# Side-chain choices for a minibinder against a Eubacteriales amidohydrolase

This site on an amidohydrolase from Eubacteriales is built mostly from loops, where aromatic and aliphatic side chains lie among histidines, carboxylates and exposed backbone. A binder has to cover the greasy patches without leaving the polar groups between them short of partners. All structures and outcomes here are computed predictions, not measurements.

Target sequence: MIIDAHTHTGCMLNFIMTEEMLLESMDKYNIDYCLCSNGEATEFDHNHYLLPANMQKTQESVYRTNLKFARANRDKIGVLPWVKPYLQGVTDELERLIAENLDITFGIKLHPFHSVTRFDSPRVQDYIRLAQQFNLTVLTHTGMGEYDNCTVVAKMAEKYPDVSFVMGHMGLGTDNSNAIELVSQYPNLYGDTAWVSMESAIRCIEKCGSEKLIFGSDNTIDGVDTYDNNGKGSPSIYRKYFGELKAILSKEDYENLMYKNAVRIYRLSKLRDKC

Starting 94-residue binder: MLKEKPRDVSRYEVQIFKGYFVLFMILYLLDDPDYRDLLKELREMSDDDLEAILDFMAKVIEKLEKDGKPELTEKLRKMYNQGLKAFGYEVEED

Computed backbone of the complex, before any changes:
């Protein structure tokens, strides 16, 4: 069984990440389940220009599109709504939608880089408290910036010890060493493997235990099947996760990485058990 | 041992790295006309040419040094070095 806990759909900037593309990739690579965030909630582009008004959608509209996709594919797709701290903040409508859709919603996706809103800011903390209210896990983009670095996420993990935090990319643009150290220090802080080398994943598992790292791929970011290639014609790093890494890890450690951690940390079976 | 060539880096990784450099310039240098023109040039650069972005970053580091901005020089040099390490300029992998 393989669960990919970090995937996207939607038209984000110049990236066309269709629902069909994600489903075809899952079938091709035998991915049993994905946690998906729709990137159309992006507020700022990669150059930190606010997106034009005709490209802006409400977080609730994007969440409804995400839910429609997931409900059409209930055995394959769960939802991590991507939210808009800069333009909207937590709204009564968002809270109501989450309450009505807890059967298929397992977390909240934050992106301080694309929201230009610091992870420890009051507006982001409103979303952390929303996650706390509904027992949802927080997935956040982490990188090397002032607003999204792993240290600022760890600060929030310390402040909200009853909320689980997943540091997407374990610090994109870094060697992951700071993220790995922080994961070892905080019981409610986790990493994922999206854009993380197999070598960094091994270091994380050796230092922190295999219960602390979650398989994720960012598929299909940049409109590319990330299991096929890294771009520029190079083989995908995730092929090492499916092949070489499977041979290196014990069966238990590999199962933790590839699906059991996602089930536990995102509480995938808890909501089904109540039905 | 240091690698002479970077690993193949995805377009997404390059875009995000460039974006951190853009944000640095916005946060610390937006009010200086000489750096504002450099920020505009950076925002217009290709998102998929890691070497060009790194070369441009090195030029801005040199200018910060010459302009007597040691705290900003150190911050940007750290970002540059982190990028080099993360993108395959690391000492021997095996």
């Amino acid at each position: 069984m393989i669960i990919d806990a970090h995937t996207h759909t939607g038209c984000m900037l110049n990236f066309i990440m269709t629902e069909e593309m994600l489903l075809e990739s899952m079938d091709k690579y035998n991915i049993d389940y994905c946690l998906c965030s729709n990137g159309e909630a992006t507020e700022f582009d990669h150059n930190h220009y606010l997106l034009p008004a005709n490209m802006q959608k409400t977080q609730e509209s994007v969440y409804r599109t995400n839910l429609k996709f997931a409900r059409a594919n209930r055995d394959k797709i769960g939802v991590l709504p991507w939210v808009k701290p800069y333009l909207q903040g937590v709204t009564d409508e968002l809270e109501r939608l989450i309450a009505e859709n807890l059967d298929i919603t397992f977390g909240i996706k934050l992106h301080p880089f694309h929201s230009v809103t610091r992870f420890d800011s009051p507006r982001v903390q409103d979303y952390i408290r929303l996650a706390q209210q509904f027992n949802l896990t927080v997935l956040t983009h982490t990188g090397m910036g002032e607003y999204d670095n792993c240290t600022v996420v760890a600060k929030m993990a310390e402040k909200y010890p009853d909320v689980s935090f997943v540091m997407g990319h374990m610090g994109l643009g870094t060697d992951n060493s700071n993220a790995i150290e922080l994961v070892s220090q905080y019981p409610n802080l986790y990493g994922d493997t999206a854009w993380v080398s197999m070598e960094s994943a091994i270091r994380c598992i050796e230092k922190c235990g295999s219960e602390k790292l979650i398989f994720g791929s960012d598929n299909t970011i940049d409109g590319v099947d990330t299991y096929d290639n890294n771009g520029k014609g190079s083989p995908s790093i995730y092929r090492k996760y499916f092949g070489e890494l499977k041979a290196i890890l014990s069966k238990e450690d590999y199962e933790n990485l590839m699906y059991k951690n996602a089930v536990r940390i995102y509480r995938l079976s808890k909501l089904r058990d109540k039905c | 041992m240091l690698k002479e060539k970077p690993r193949d880096v995805s377009r997404y990784e390059v875009q995000i790295f460039k974006g951190y450099f853009v944000l640095f310039m916005i946060l610390y240098l937006l009010d200086d006309p000489d750096y504002r023109d450099l920020l505009k040039e950076l925002r217009e650069m290709s998102d998929d040419d890691l070497e060009a972005i790194l070369d441009f970053m090195a030029k801005v580091i040199e200018k910060l040094e010459k302009d007597g901005k040691p705290e900003l020089t150190e911050k940007l040099r750290k970002m540059y070095n982190q990028g080099l390490k993360a993108f395959g300029y690391e000492v021997e992998e095996d």

The binder lays helix 1 across the site, with support from helices 2 and 4. Every mutation is in the binder, and each variant is made from and compared with the reference, the best design so far.

1. Q15M replaces a helix 1 glutamine that rests against target Phe15 and His46. Carrying it, the binder is predicted to bind better than the reference. Methionine keeps both contacts and reaches target Leu13, probably suiting this largely nonpolar patch better than an amide does. The variant becomes the reference.

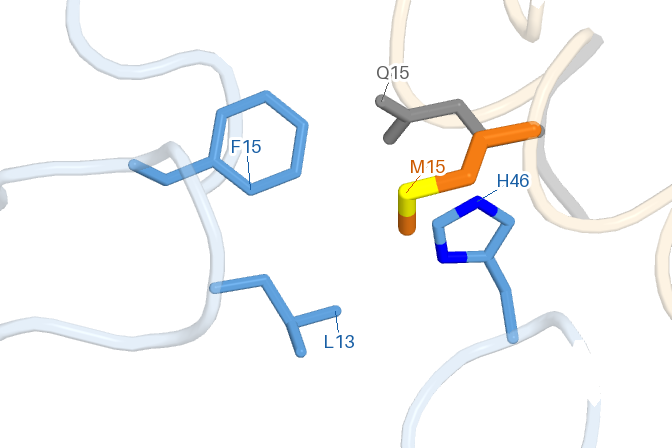
Q15M beside target Leu13, Phe15 and His46, with the old side chain gray, the new one orange and target residues blue. Dashes in these pictures mark polar contacts in a single prediction; the discussion ignores those that don't recur across predictions.

2. L27N changes a helix 1 leucine lying against target Glu146 and Tyr147. The variant's predicted affinity comes out about even with the reference. Asparagine only grazes those residues, suggesting that the leucine's packing adds little. Leu27 stays.

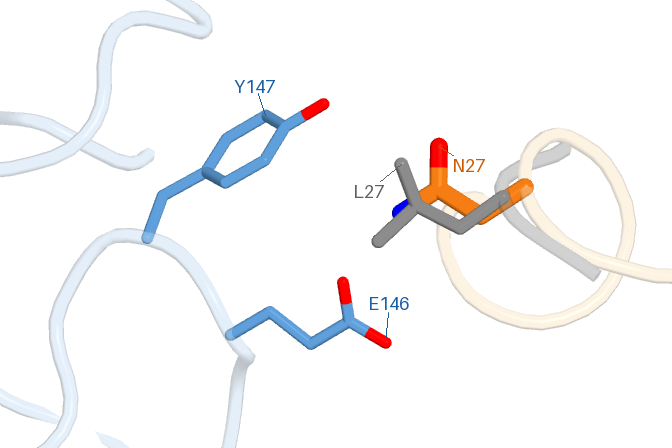
L27N beside target Glu146 and Tyr147.

3. K18H/D47G alters Lys18 in helix 1, hydrogen-bonded to target Asn47, and loop residue Asp47, hydrogen-bonded to target His46. The pair seems to diminish modelled affinity and is dropped. His18 only brushes those partners, and Gly47 makes no lasting contact. Either lost bond could be responsible.

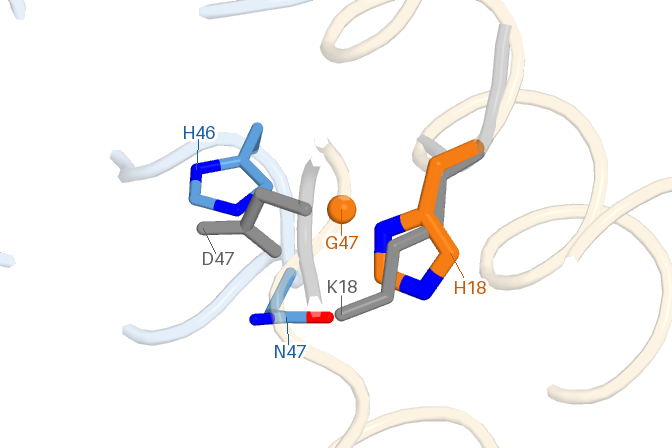
K18H/D47G beside target His46 and Asn47.

4. G19Y adds a side chain to a helix 1 glycine whose backbone hydrogen-bonds to target His48. The expected effect on affinity is severely detrimental. No reliable binding mode emerges, possibly because the helix runs too close to the target to admit a ring. Gly19 stays.

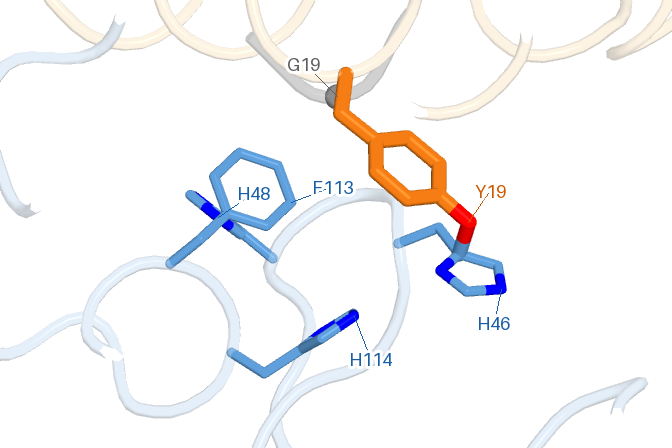
G19Y among target His46, His48, Phe113 and His114.

5. G19L/Y20L changes that glycine and neighboring Tyr20, which contacts target Phe113 and Gly143 through Gly145 and hydrogen-bonds to target His141 and Asp148. Next to the reference, this variant is predicted to bind far worse. It cannot be placed with confidence and is dropped. Crowding at 19 and lost hydrogen bonds at 20 are both plausible causes.

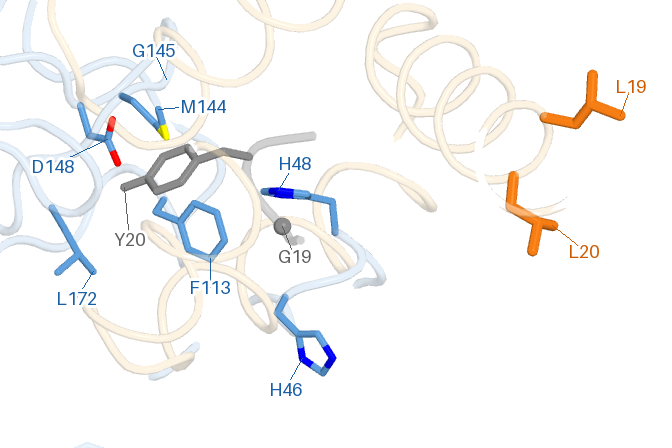
G19L/Y20L laid onto the reference pose, near target His48, Phe113, Met144 and Asp148.

6. M15F/E44K replaces the methionine touching target Leu13, Phe15 and His46, and a helix 2 glutamate with no steady target contact. The pair keeps computed affinity about unchanged and is not adopted. The new ring meets the same partners, while Lys44 stays unengaged, so position 15 appears to tolerate another hydrophobic shape.

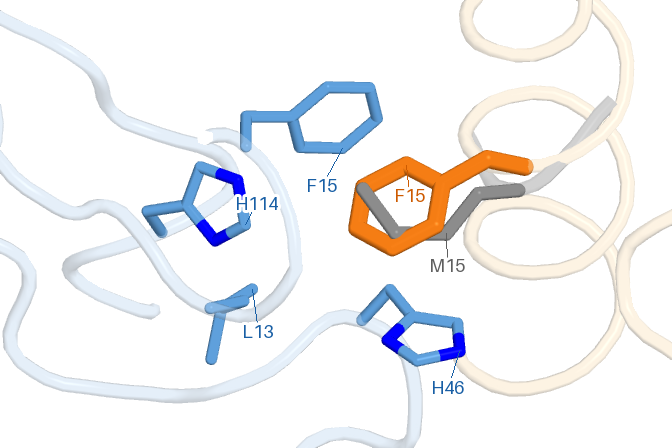
M15F beside target Leu13, Phe15, His46 and His114.

7. G19L alone replaces the glycine bonded to target His48. Carrying it, the binder is predicted to bind far worse. Leucine contacts target His46, Asn47 and Phe113, but binder Met15 loses target His46, and binder Val22 loses target Asn47 and His48. The added bulk probably displaces the helix. Gly19 stays.

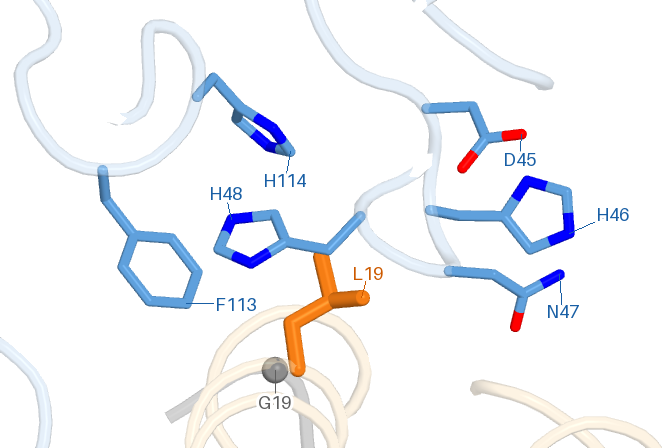
G19L among target His46, Asn47, His48 and Phe113.

8. R11D/F17T changes two helix 1 residues. Arg11 touches target Phe15 and holds target Asp222 by a salt bridge and a hydrogen bond to its backbone, while Phe17 leans on target Met144. Predicted affinity comes out far behind the reference, and the pair is dropped. No dependable pose results. Repulsion between aspartates, lost aromatic packing or both may be at fault.

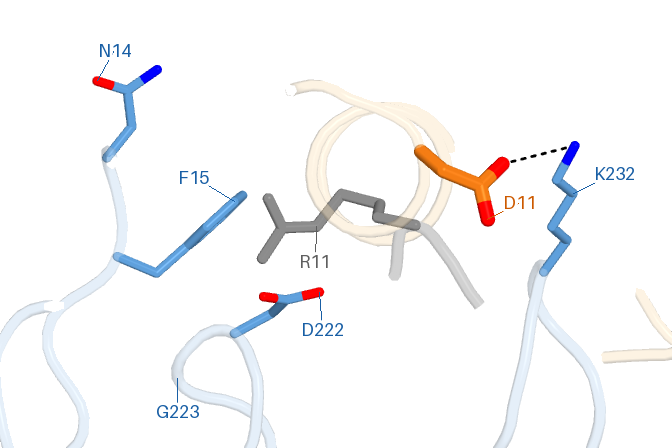
R11D near target Phe15, Asp222 and Lys232.

9. Y20F removes the hydroxyl from the tyrosine bonded to target His141 and Asp148. It seems to diminish computed affinity sharply, and the binder's placement becomes uncertain. Because the ring is retained, the loss points to the hydroxyl, which probably satisfies polar groups that the ring would otherwise bury unpaired. Tyr20 stays.

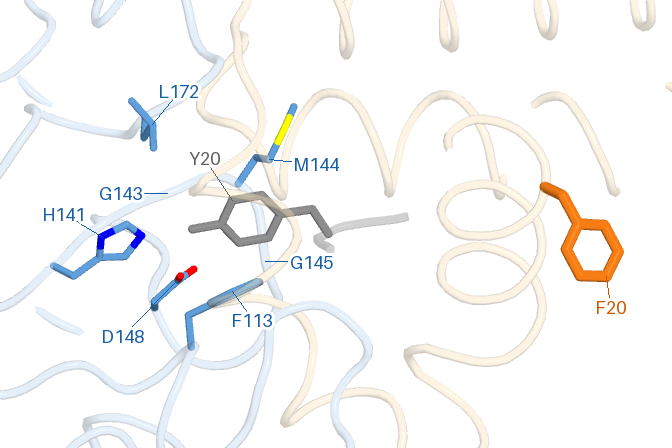
Y20F laid onto the reference pose, near target Phe113, His141 and Asp148.

10. E13I/G19W replaces a helix 1 glutamate resting on target Trp195 and the glycine bonded to target His48. The expected effect is strongly detrimental, and neither mutation is kept. The model offers no trustworthy pose. Crowding by tryptophan would fit the other results at 19, though the share due to E13I is unknown.

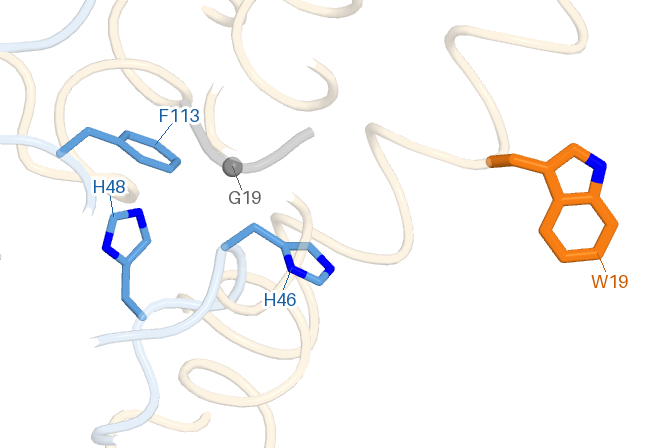
G19W laid onto the reference pose, near target His46, His48 and Phe113.

11. V14T/I16M changes Val14, which has no steady target contact, and Ile16, which sits against target Phe113 and Leu172, both in helix 1. Next to the reference, the variant is predicted to bind better, and it takes over that role. Thr14 grazes target Lys232, and Met16 keeps the isoleucine's partners. A hydroxyl near the lysine or a more adaptable nonpolar chain could explain the gain. The backbone bond from binder Gly19 disappears here, suggesting that glycine matters mainly for its size.

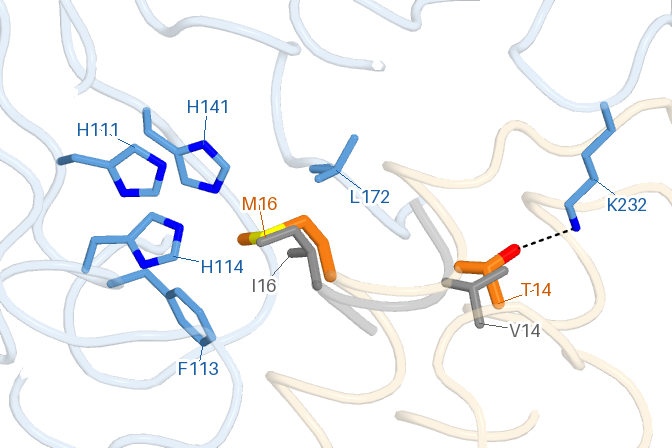
V14T/I16M near target Phe113, Leu172 and Lys232.

12. L27D/D34E replaces the leucine now touching target Glu146, and a helix 2 aspartate without a steady target partner. The pair keeps predicted affinity roughly unchanged and is not carried forward. Asp27 contacts and hydrogen-bonds to target Tyr147, while Glu34 remains unengaged. The new bond may simply offset lost packing or repulsion from target Glu146.

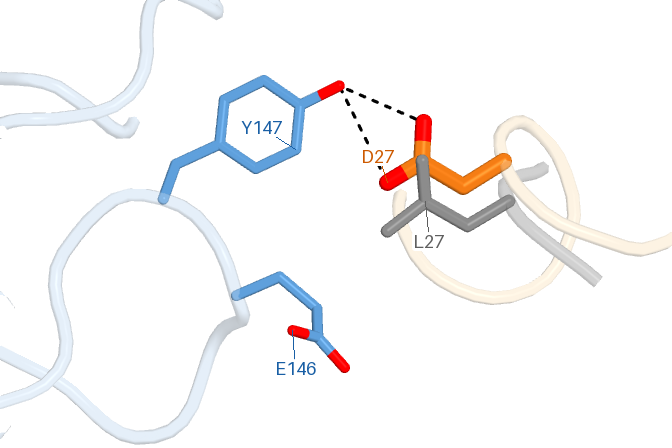
L27D beside target Glu146 and Tyr147.

13. V9N/Y20F alters a loop valine whose backbone bonds to target Lys232, and the tyrosine bonded to target His141 and Asp148. Carrying both, the binder is predicted to bind far worse. It finds no convincing pose and is discarded. Y20F alone behaves similarly in variant 9, so the missing hydroxyl is probably sufficient explanation.

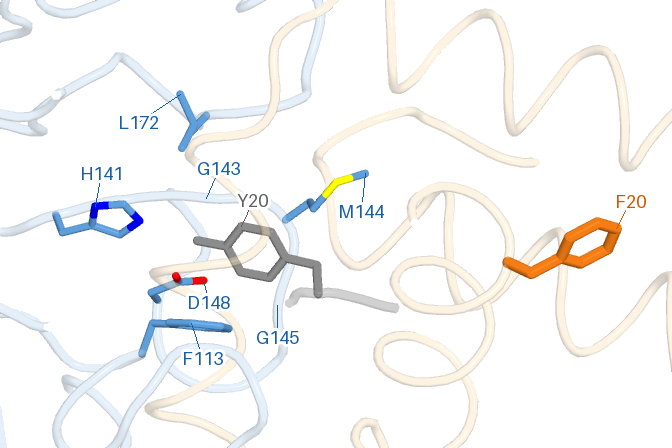
Y20F from V9N/Y20F laid onto the reference pose, near target His141, Met144 and Asp148.

14. L27N/Q82N changes the leucine against target Glu146 and a helix 4 glutamine against target Thr174. Modelled affinity comes out behind the reference, which stands. Asn27 scarcely reaches target Glu146 and Tyr147, and Asn82 only skims target Gly173. Since L27N is neutral on an earlier reference, shortening residue 82 is the likelier cause, although it is not tested alone.

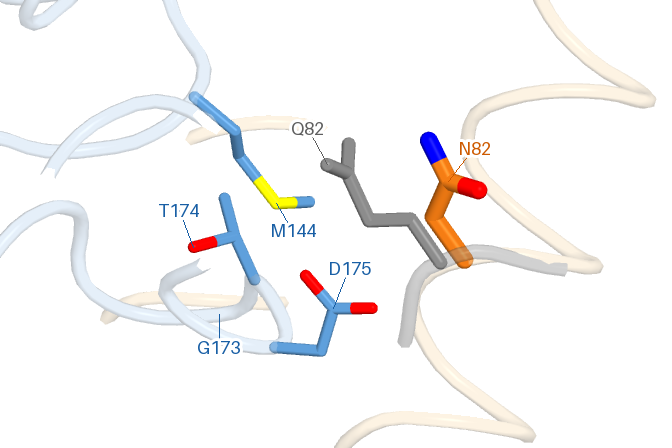
Q82N near target Met144, Gly173, Thr174 and Asp175.

15. L23E/G83A replaces a helix 1 leucine contacting target His48 and Phe113, and a helix 4 glycine just within reach of target Gly173. The pair seems to enhance predicted affinity and becomes the reference. Glu23 keeps the leucine's contacts, adds target Gly145 and Tyr147, and hydrogen-bonds to the backbone of target Glu146. Ala83 lightly touches target Met144 and Gly173. The new bond is a plausible cause, but alanine may also stabilize its helix.

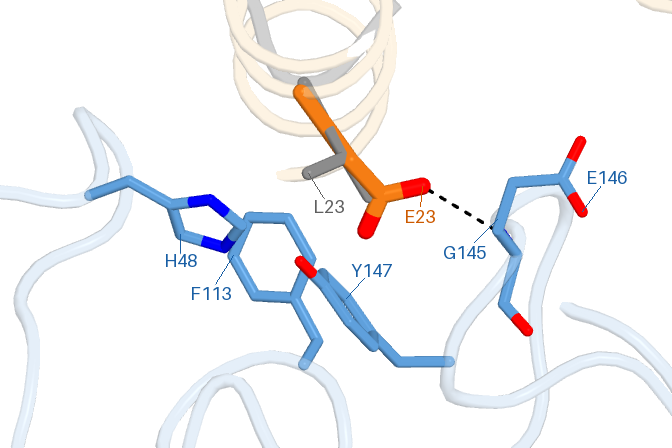
L23E among target His48, Phe113, Gly145, Glu146 and Tyr147.

16. E23R reverses the charge of the glutamate bonded to the backbone of target Glu146. The expected effect is heavily detrimental, and Glu23 stays. No reliable complex is obtained. Although the target loop is acidic, arginine probably cannot replace glutamate as a hydrogen-bond acceptor, and it may be too long for a space that accommodates leucine.

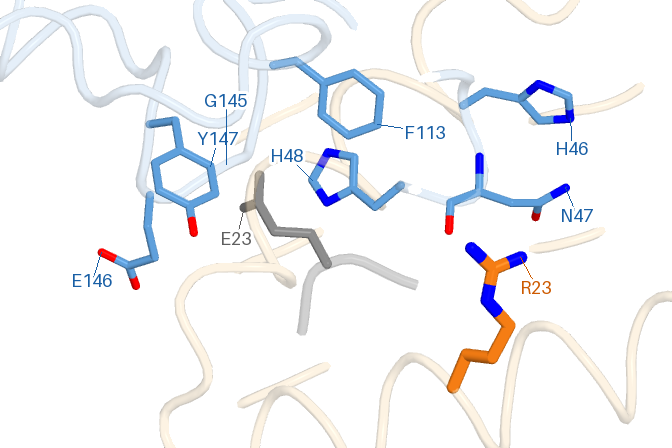
E23R laid onto the reference pose, near target His48, Phe113, Glu146 and Tyr147.

The best design is variant 15, which carries V14T/Q15M/I16M/L23E/G83A and is predicted to bind far better than the starting binder.

Final sequence: MLKEKPRDVSRYETMMFKGYFVEFMILYLLDDPDYRDLLKELREMSDDDLEAILDFMAKVIEKLEKDGKPELTEKLRKMYNQALKAFGYEVEED

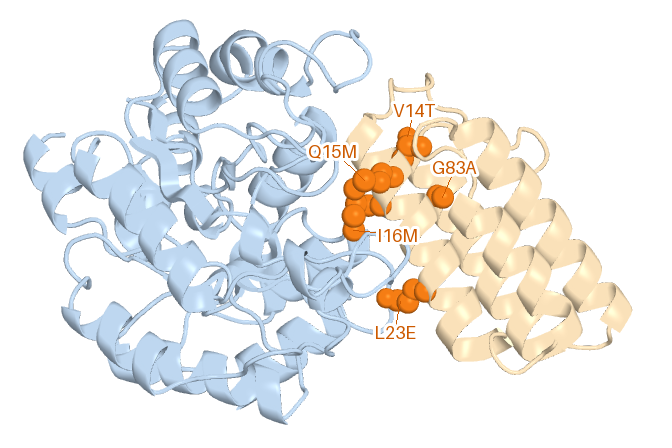
The final complex, with the target pale blue, the binder pale orange and side chains that differ from the start as orange spheres.

For this target, the predictions favor a closely seated helix 1, with glycine at 19 and a tyrosine at 20 whose hydroxyl reaches target His141 and Asp148. Position 15 prefers a hydrophobic side chain against target Leu13 and Phe15. Threonine at 14, which bonds to target Lys232 in the final model, is favored together with methionine at 16. Glutamate at 23, bonded to the target backbone, is likewise supported only alongside alanine at 83.

Paired mutations also suggest keeping binder Arg11 opposite target Asp222, along with binder Phe17, Lys18, Asp47 and Gln82, though their separate contributions are unresolved. Position 27 appears tolerant of polar substitutes. The changes to avoid, as far as predicted binding goes, are added bulk at 19, loss of the hydroxyl at 20, arginine at 23 and the R11D/F17T combination.